Side chains at the interface of a minibinder and an acyl carrier protein

A phenylalanine, the only aromatic residue in the site, marks one end of a helical stretch on the target, a bacterial acyl carrier protein. From there a strip of mostly aliphatic side chains runs along the helix, bordered by charged ones. Here we follow mutants of a 93-residue minibinder modelled against that strip. Every structure and outcome is a computer's prediction, and none comes from a laboratory measurement.

Target sequence: MRSRAKVIGSLERVYREAFEKAAESGDQARMDRLDFGFQRDQVLLEALLDVRECLVGLRRDEAPDEPSLLDKAMAIRNLTRLRPR

Starting binder: SKEKRRKIKALIAILLSFAGTLLKILAAVEAGDLAGVFSLADDLEGYINTAKAVVGPKSKDAMMKKVVAALKRNHKRAVVLFELEEAERKRRQ

The binder meets the target with two helices. Helix 1 lays leucines and isoleucines against target Leu44, Val51, Cys54, Leu55 and Leu58. Helix 3 runs the other way, from target Leu58 past Asp50 to the phenylalanine, Phe36. Each mutant is made from and compared with the parent, meaning the best design so far, and its edits carry forward only if it becomes the new parent.

We begin with Ile8→Thr/Leu11→Phe in helix 1. Both original residues rest on target Leu58, and Ile8 also meets target Asp61 and Glu62. Predicted affinity after these edits is reduced. Thr8 keeps only Leu58, Phe11 stays on that same leucine, and binder Lys4 gains a salt bridge to target Asp61. The smaller, polar threonine may cover this patch poorly, although the new ring could share the blame.

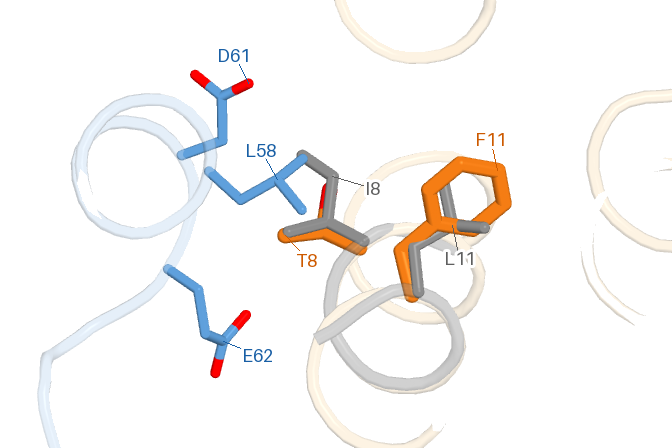
Ile8→Thr/Leu11→Phe, with old side chains in gray, new ones in orange, and target Leu58, Asp61 and Glu62 in blue. Here and below, any dashes link polar atoms that lie close in one sampled model; the discussion ignores those that don't recur across predictions.

Ala70→Leu/Arg92→Glu changes helix 3, where Ala70 grazes target Cys54 and Arg92 sits near another positive charge, target Arg33. Think of this pair as neutral for predicted binding. Leu70 lies against target Asp50 and Cys54, Glu92 has no lasting partner, and binder Arg77 loses its salt bridge to Asp50. The gains and the loss may cancel, or each may matter little.

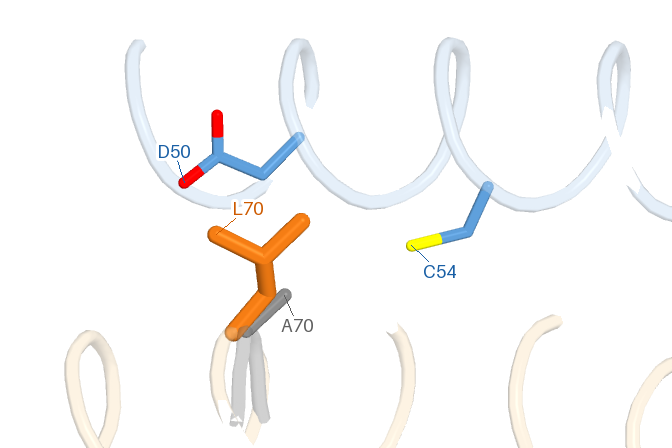
Ala70→Leu beside target Asp50 and Cys54.

Leu15→Trp replaces a helix 1 leucine that nestles among target Val51, Cys54 and Leu55. The prediction is a far worse binder. The mutant cannot be placed reliably on the target, so there are no new contacts to read. Tryptophan's rigid double ring is probably too large for the space between the helices.

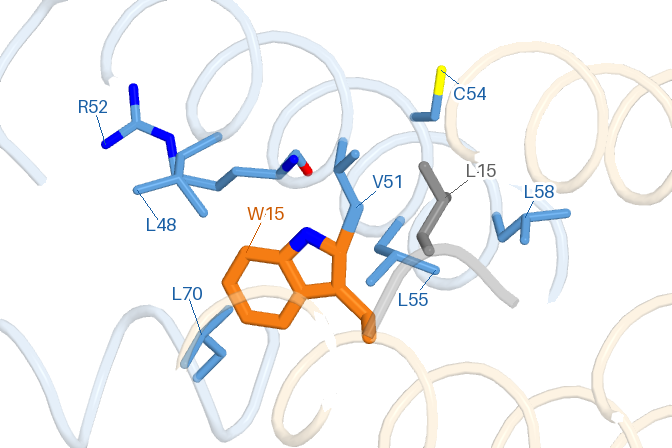
Leu15→Trp with target Leu48, Val51, Arg52, Cys54, Leu55, Leu58 and Leu70.

Arg91→His alters a residue near the end of helix 3 that has no consistent contact with the target. In silico, this mutant's affinity is on par with the parent's. His91 finds no partner either, which likely explains the indifference. A salt bridge appears elsewhere, between binder Lys66 and target Glu53, without evident benefit.

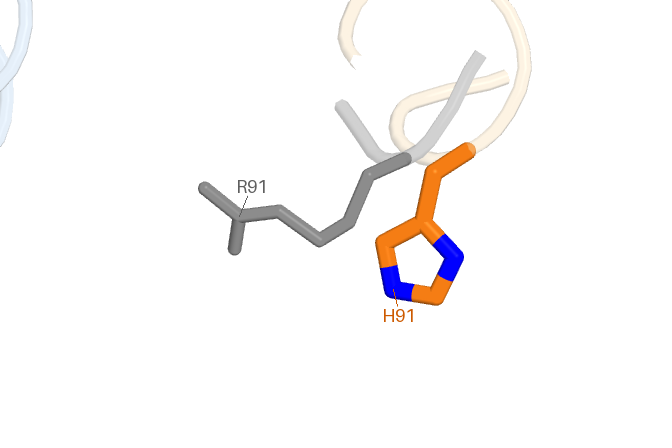
Arg91→His, with no target residue near enough to be drawn.

Lys4→Ile/Leu84→Ile edits both ends of the interface. Lys4 in helix 1 brushes target Asp61, while Leu84 in helix 3 leans on target Phe36. Computed affinity after the pair is sharply reduced. No dependable bound arrangement emerges, so contacts cannot explain the drop. Losing a positive charge near an acidic patch could matter, as could moving a side chain's branch point beside Phe36.

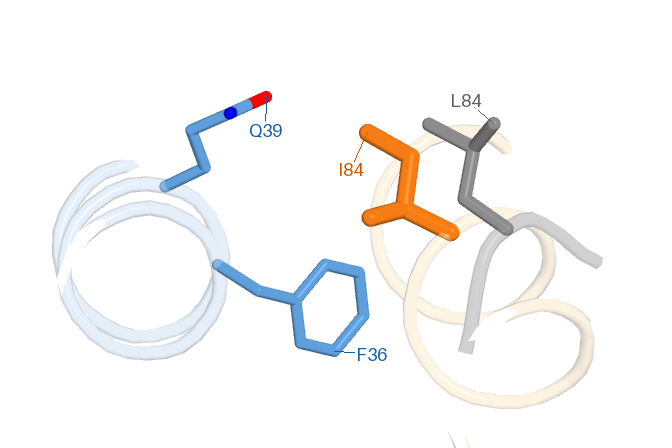
Leu84→Ile near target Phe36 and Gln39, with the mutant overlaid on the parent's pose.

Leu11→Gly/Ile12→Val changes two helix 1 neighbors that both touch target Leu58, with Ile12 also reaching target Leu55. Think of it as a large downgrade to expected binding. The binder's position on the target becomes uncertain. Both edits remove hydrophobic surface, and glycine also tends to loosen a helix, so the packing around Leu58 plausibly gives way.

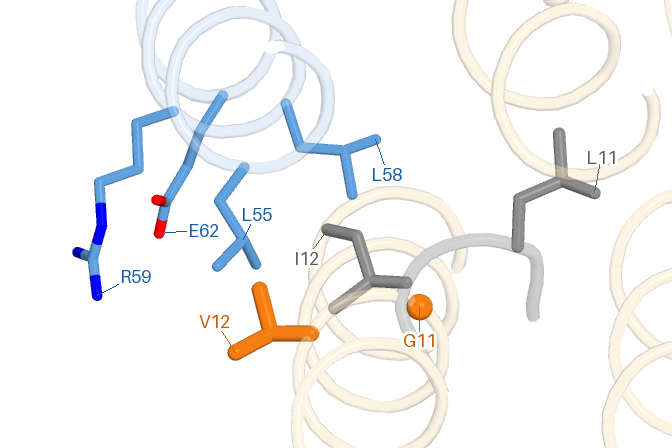
Leu11→Gly/Ile12→Val facing target Leu55, Leu58, Arg59 and Glu62.

Asn74→His sits midway along helix 3, where the asparagine contacts target Ala47 and hydrogen bonds to target Asp50. The result is a worse binder, as modelled. His74 keeps both interactions and also presses against Asp50, while binder Arg77 loses its salt bridge there. That bridge also vanished in the neutral mutant carrying Leu70, so an awkward fit of the bulkier ring may be the better explanation.

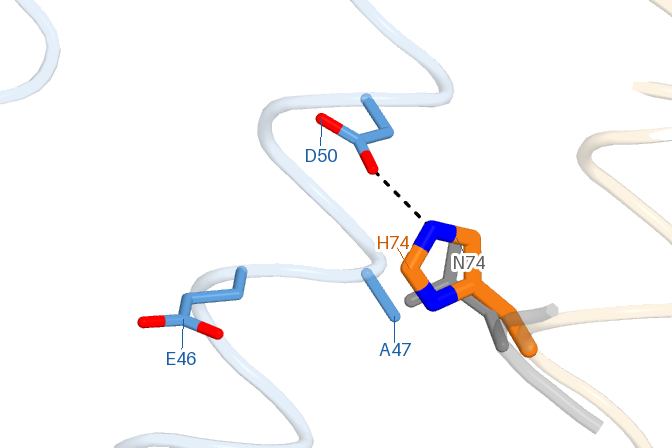
Asn74→His alongside target Glu46, Ala47 and Asp50.

Leu81→Phe/Glu85→Lys changes two helix 3 residues that touch target Phe36, with Leu81 also meeting target Arg40 and Val43. In silico, affinity improves over the parent, and this mutant becomes the new parent. Phe81 keeps the leucine's partners and adds target Gln39, while Lys85 stays on Phe36. Elsewhere, binder Leu23 reaches target Leu44, binder Val29 reaches Phe36, and binder Lys66 pairs with target Glu53. A broad ring probably suits this partly aromatic surface, but its share cannot be separated from that of the charge reversal.

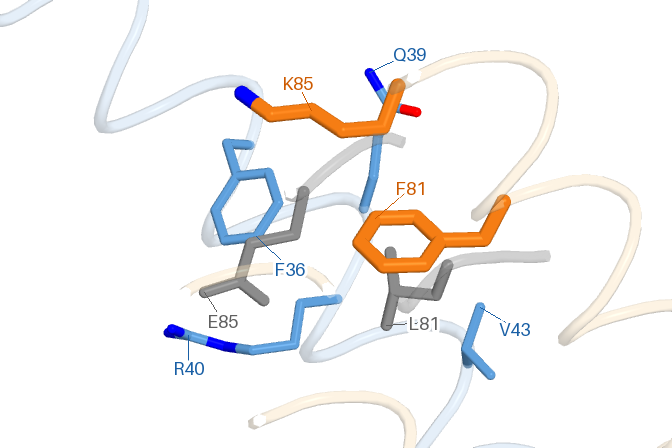
Leu81→Phe/Glu85→Lys with target Phe36, Gln39, Arg40 and Val43.

Leu26→Gly removes a helix 1 side chain that now lies across target Arg40, Val43 and Leu44. Predicted affinity after this edit is greatly reduced. Gly26 only skims Arg40, and binder Arg77 loses touch with target Glu46. This parent seems to depend on the packing, or perhaps the helix stability, that a side chain here provides.

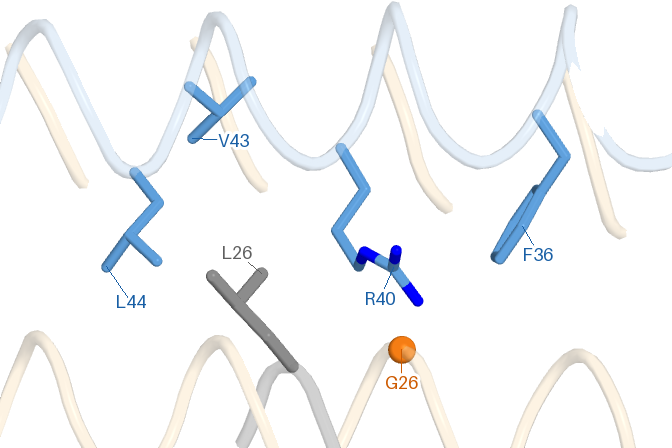
Leu26→Gly opposite target Phe36, Arg40, Val43 and Leu44.

Leu26→Val shortens the same leucine, again starting from its contacts with target Arg40, Val43 and Leu44. Think of this as a neutral edit for modelled binding. Val26 lets go of Val43 but holds Arg40 and Leu44. Set beside the glycine result, this suggests that a modest hydrophobic side chain is enough.

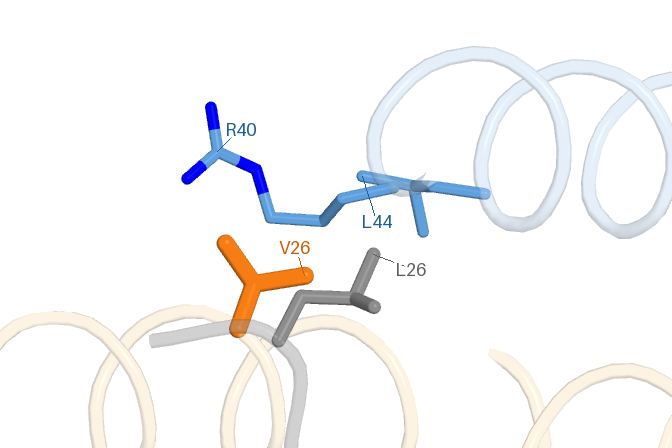
Leu26→Val next to target Arg40 and Leu44.

Ile8→Phe returns to the early part of helix 1, where the isoleucine meets target Leu58, Asp61 and Glu62. The prediction is a worse binder. Phe8 touches the very same residues, so the contacts do not account for the loss. With the threonine mutant also faring poorly, isoleucine's size and shape may simply suit this spot.

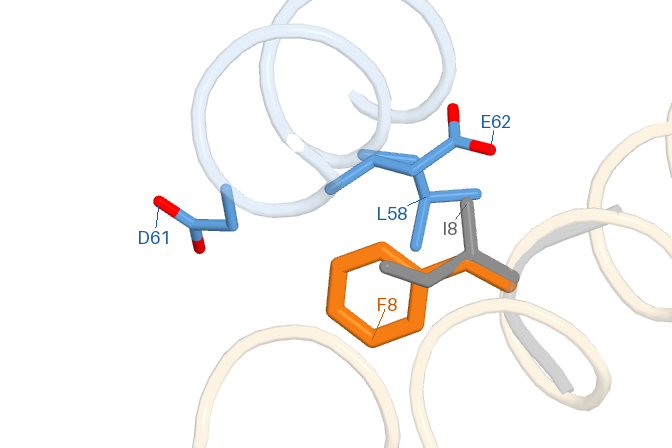
Ile8→Phe against target Leu58, Asp61 and Glu62.

Leu15→Val/Ala78→Ile edits both contact helices. Leu15 sits on target Val51, Cys54 and Leu55, while Ala78 only just reaches target Val43. In silico, this mutant's affinity rises above the parent's, and both edits carry forward. Val15 keeps the leucine's partners, and Ile78 settles on target Leu44.

Contacts also shift along helix 1. Binder Leu16, Phe18 and Leu22 gain target Leu55, Val51 and Ala47, respectively, while binder Ile12, Leu23 and Leu26 lose target Leu55, Leu44 and Arg40. Less bulk at one position and more at the other may let the helices seat more snugly, which would fit the trouble with Trp15. Neither edit is tested alone.

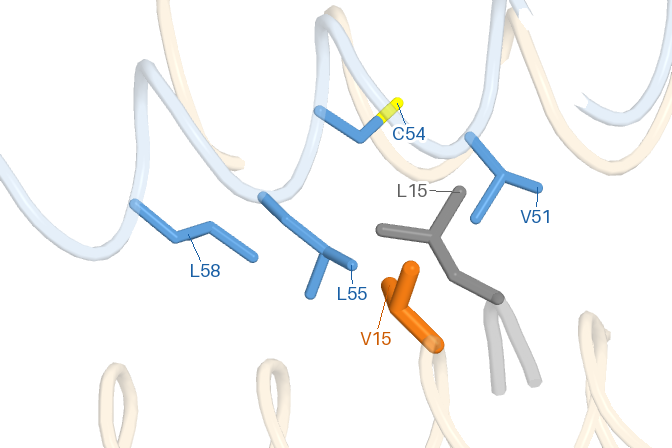
Leu15→Val among target Val51, Cys54, Leu55 and Leu58.

Leu26→Gly is now made in the new parent, where the leucine rests only on target Leu44. Expected affinity after the edit is essentially unchanged. Gly26 hardly reaches Leu44, and binder Ile78 loses its contact with that residue too. The same edit was very costly earlier, so the reseated interface presumably relies less on position 26. An edit's effect depends on the design that receives it.

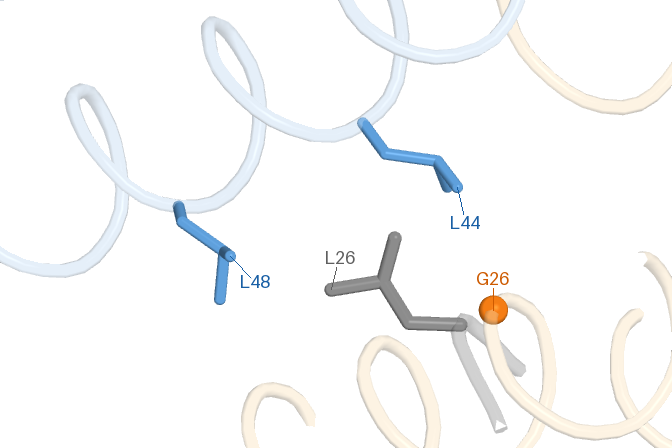
Leu26→Gly near target Leu44 and Leu48.

Val29→Ser lies toward the end of helix 1, where the valine now leans on target Arg40. Think of it as an upgrade to predicted binding, which makes this mutant the parent. Ser29 stays against Arg40 and adds a hydrogen bond to it, and binder Leu26 and Glu30 close in on the same arginine. Binder Ala19 replaces Phe18 on target Val51, while binder Leu23 and Asn74 give up packing against target Leu48 and Asp50, respectively. A small hydroxyl probably suits arginine's charged tip better than valine's methyl groups do, and may leave room for its neighbors to approach.

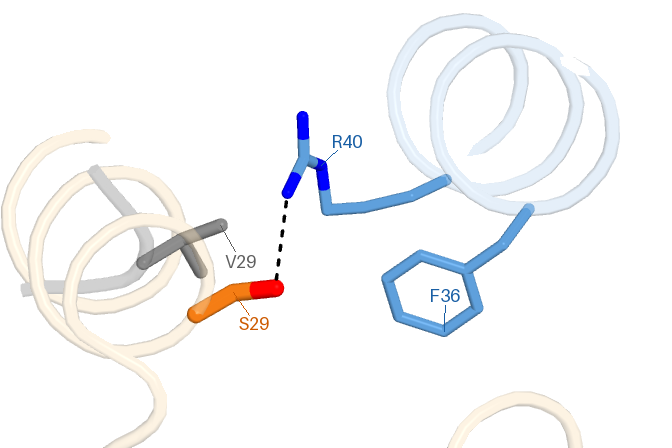
Val29→Ser with target Phe36 and Arg40.

Arg5→Ala/Arg73→Asp replaces two arginines. Arg5 in helix 1 lightly touches target Glu62 and Pro64, and Arg73 in helix 3 forms a salt bridge with target Asp50. The computed result is no real change in binding. Ala5 has no regular partner, Asp73 puts a negative charge near Asp50, and binder Ile12 loses target Arg59. These contacts look less favorable than the outcome, perhaps because water screens charges at the rim of the interface.

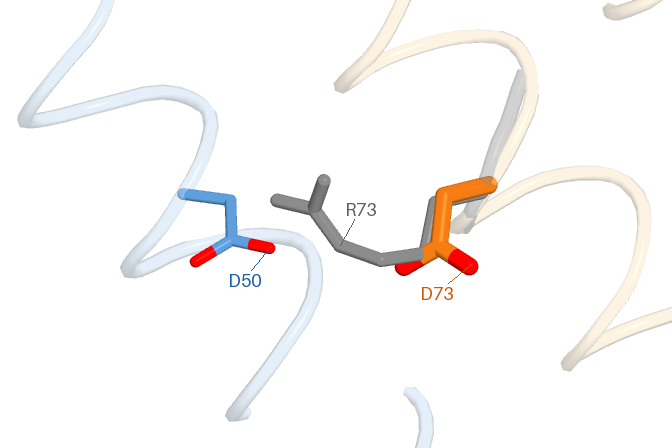
Arg73→Asp beside target Asp50.

Leu11→Val trims a helix 1 residue lying against target Leu58. In silico, the mutant's affinity is about level with the parent's. Val11 still reaches Leu58, so a smaller aliphatic group appears sufficient. The earlier phenylalanine and glycine at this position each came with a second edit, which leaves their own effects uncertain.

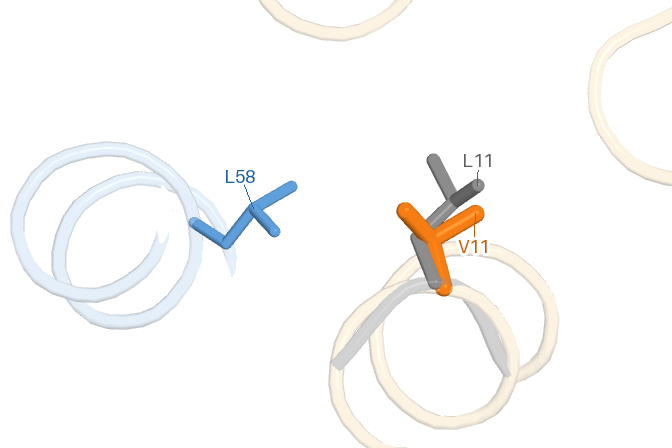
Leu11→Val facing target Leu58.

In Leu22→Val/Lys85→Arg, the helix 1 leucine touches target Ala47 and Leu48, and the helix 3 lysine rests on target Phe36 and hydrogen bonds to target Gln39. Modelled affinity after the pair is about the same. Both replacements keep those contacts, with Val22 adding target Leu44 and Arg85 a salt bridge to target Asp35. Binder Arg77 regains its bridge to target Asp50, and binder Ile12 loses target Arg59. Once again, extra salt bridges seem to count for little.

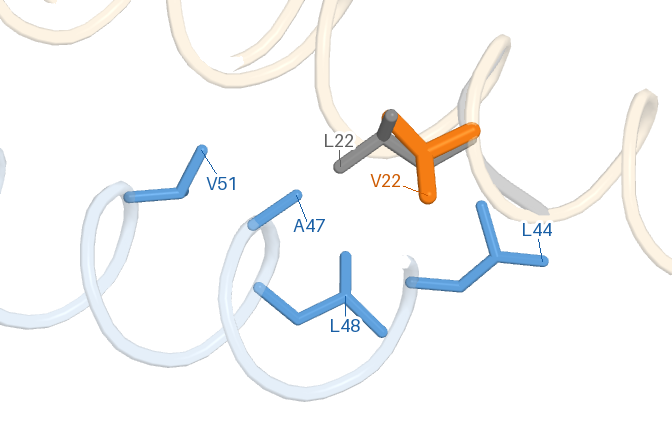
Leu22→Val with target Leu44, Ala47, Leu48 and Val51.

Glu30→Asp/Ile78→Arg changes a helix 1 glutamate that lies along target Arg40 and pairs with its charge, plus the helix 3 isoleucine on target Leu44. Think of this as a severe downgrade to predicted binding. Both new residues make only glancing contact with those partners, and binder Asn74 loses its hydrogen bond to target Asp50. Aspartate may be too short to engage Arg40, and a charged arginine is likely a poor match for Leu44. Either or both could drive the loss.

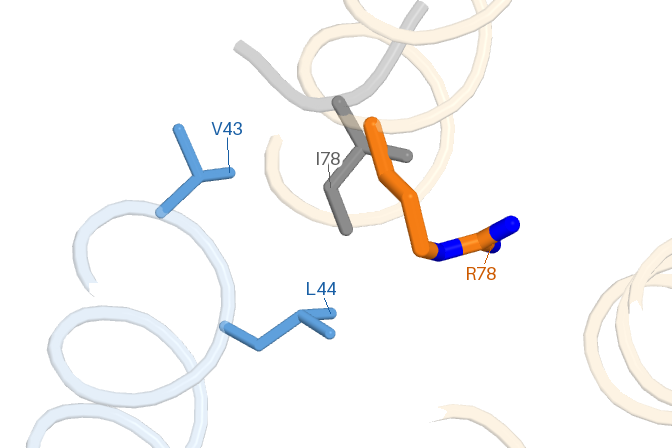
Ile78→Arg near target Val43 and Leu44.

The best design overall is the parent established by Val29→Ser, which differs from the start by Leu15→Val/Val29→Ser/Ala78→Ile/Leu81→Phe/Glu85→Lys. It is predicted to bind far better than the starting design, and its interface is modelled with confidence.

Final binder: SKEKRRKIKALIAIVLSFAGTLLKILAASEAGDLAGVFSLADDLEGYINTAKAVVGPKSKDAMMKKVVAALKRNHKRIVVFFELKEAERKRRQ

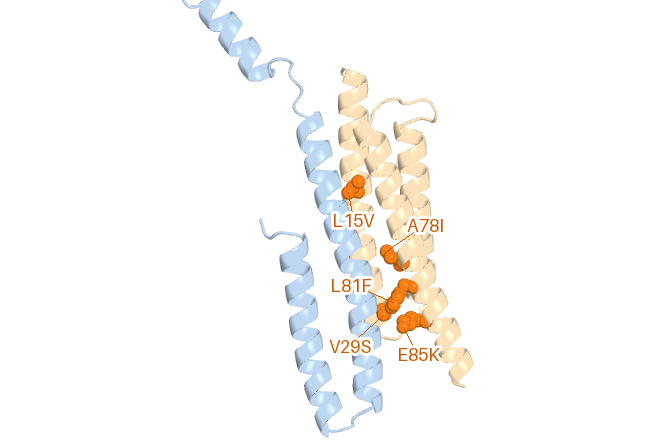
The whole final complex, with the target in pale blue, the binder in pale orange, and side chains that differ from the start as orange spheres.

Against this target, the predictions favor aliphatic side chains of moderate size along the strip from Leu44 to Leu58. On the binder, that means isoleucine at 8 and 12 and leucine or valine at 11 around target Leu58. It also means valine at 15 against target Val51, Cys54 and Leu55, together with isoleucine at 78 on target Leu44. At target Phe36 they favor binder Phe81 and Lys85 as a pair. The favored polar contacts are closely fitted ones: binder Ser29, probably helped by Glu30, at target Arg40, and binder Asn74 at target Asp50. Other salt bridges along the rim appear largely optional.

The predictions argue against large aromatic rings at binder positions 8 and 15 and against histidine at 74. On the weaker evidence of paired edits, they also discourage stripping down 11 and 12 together, putting isoleucine at both 4 and 84, and combining a shorter acid at 30 with a charge at 78. Leucine or valine is the safer choice at 26, since glycine there is tolerated in one parent and very costly in another.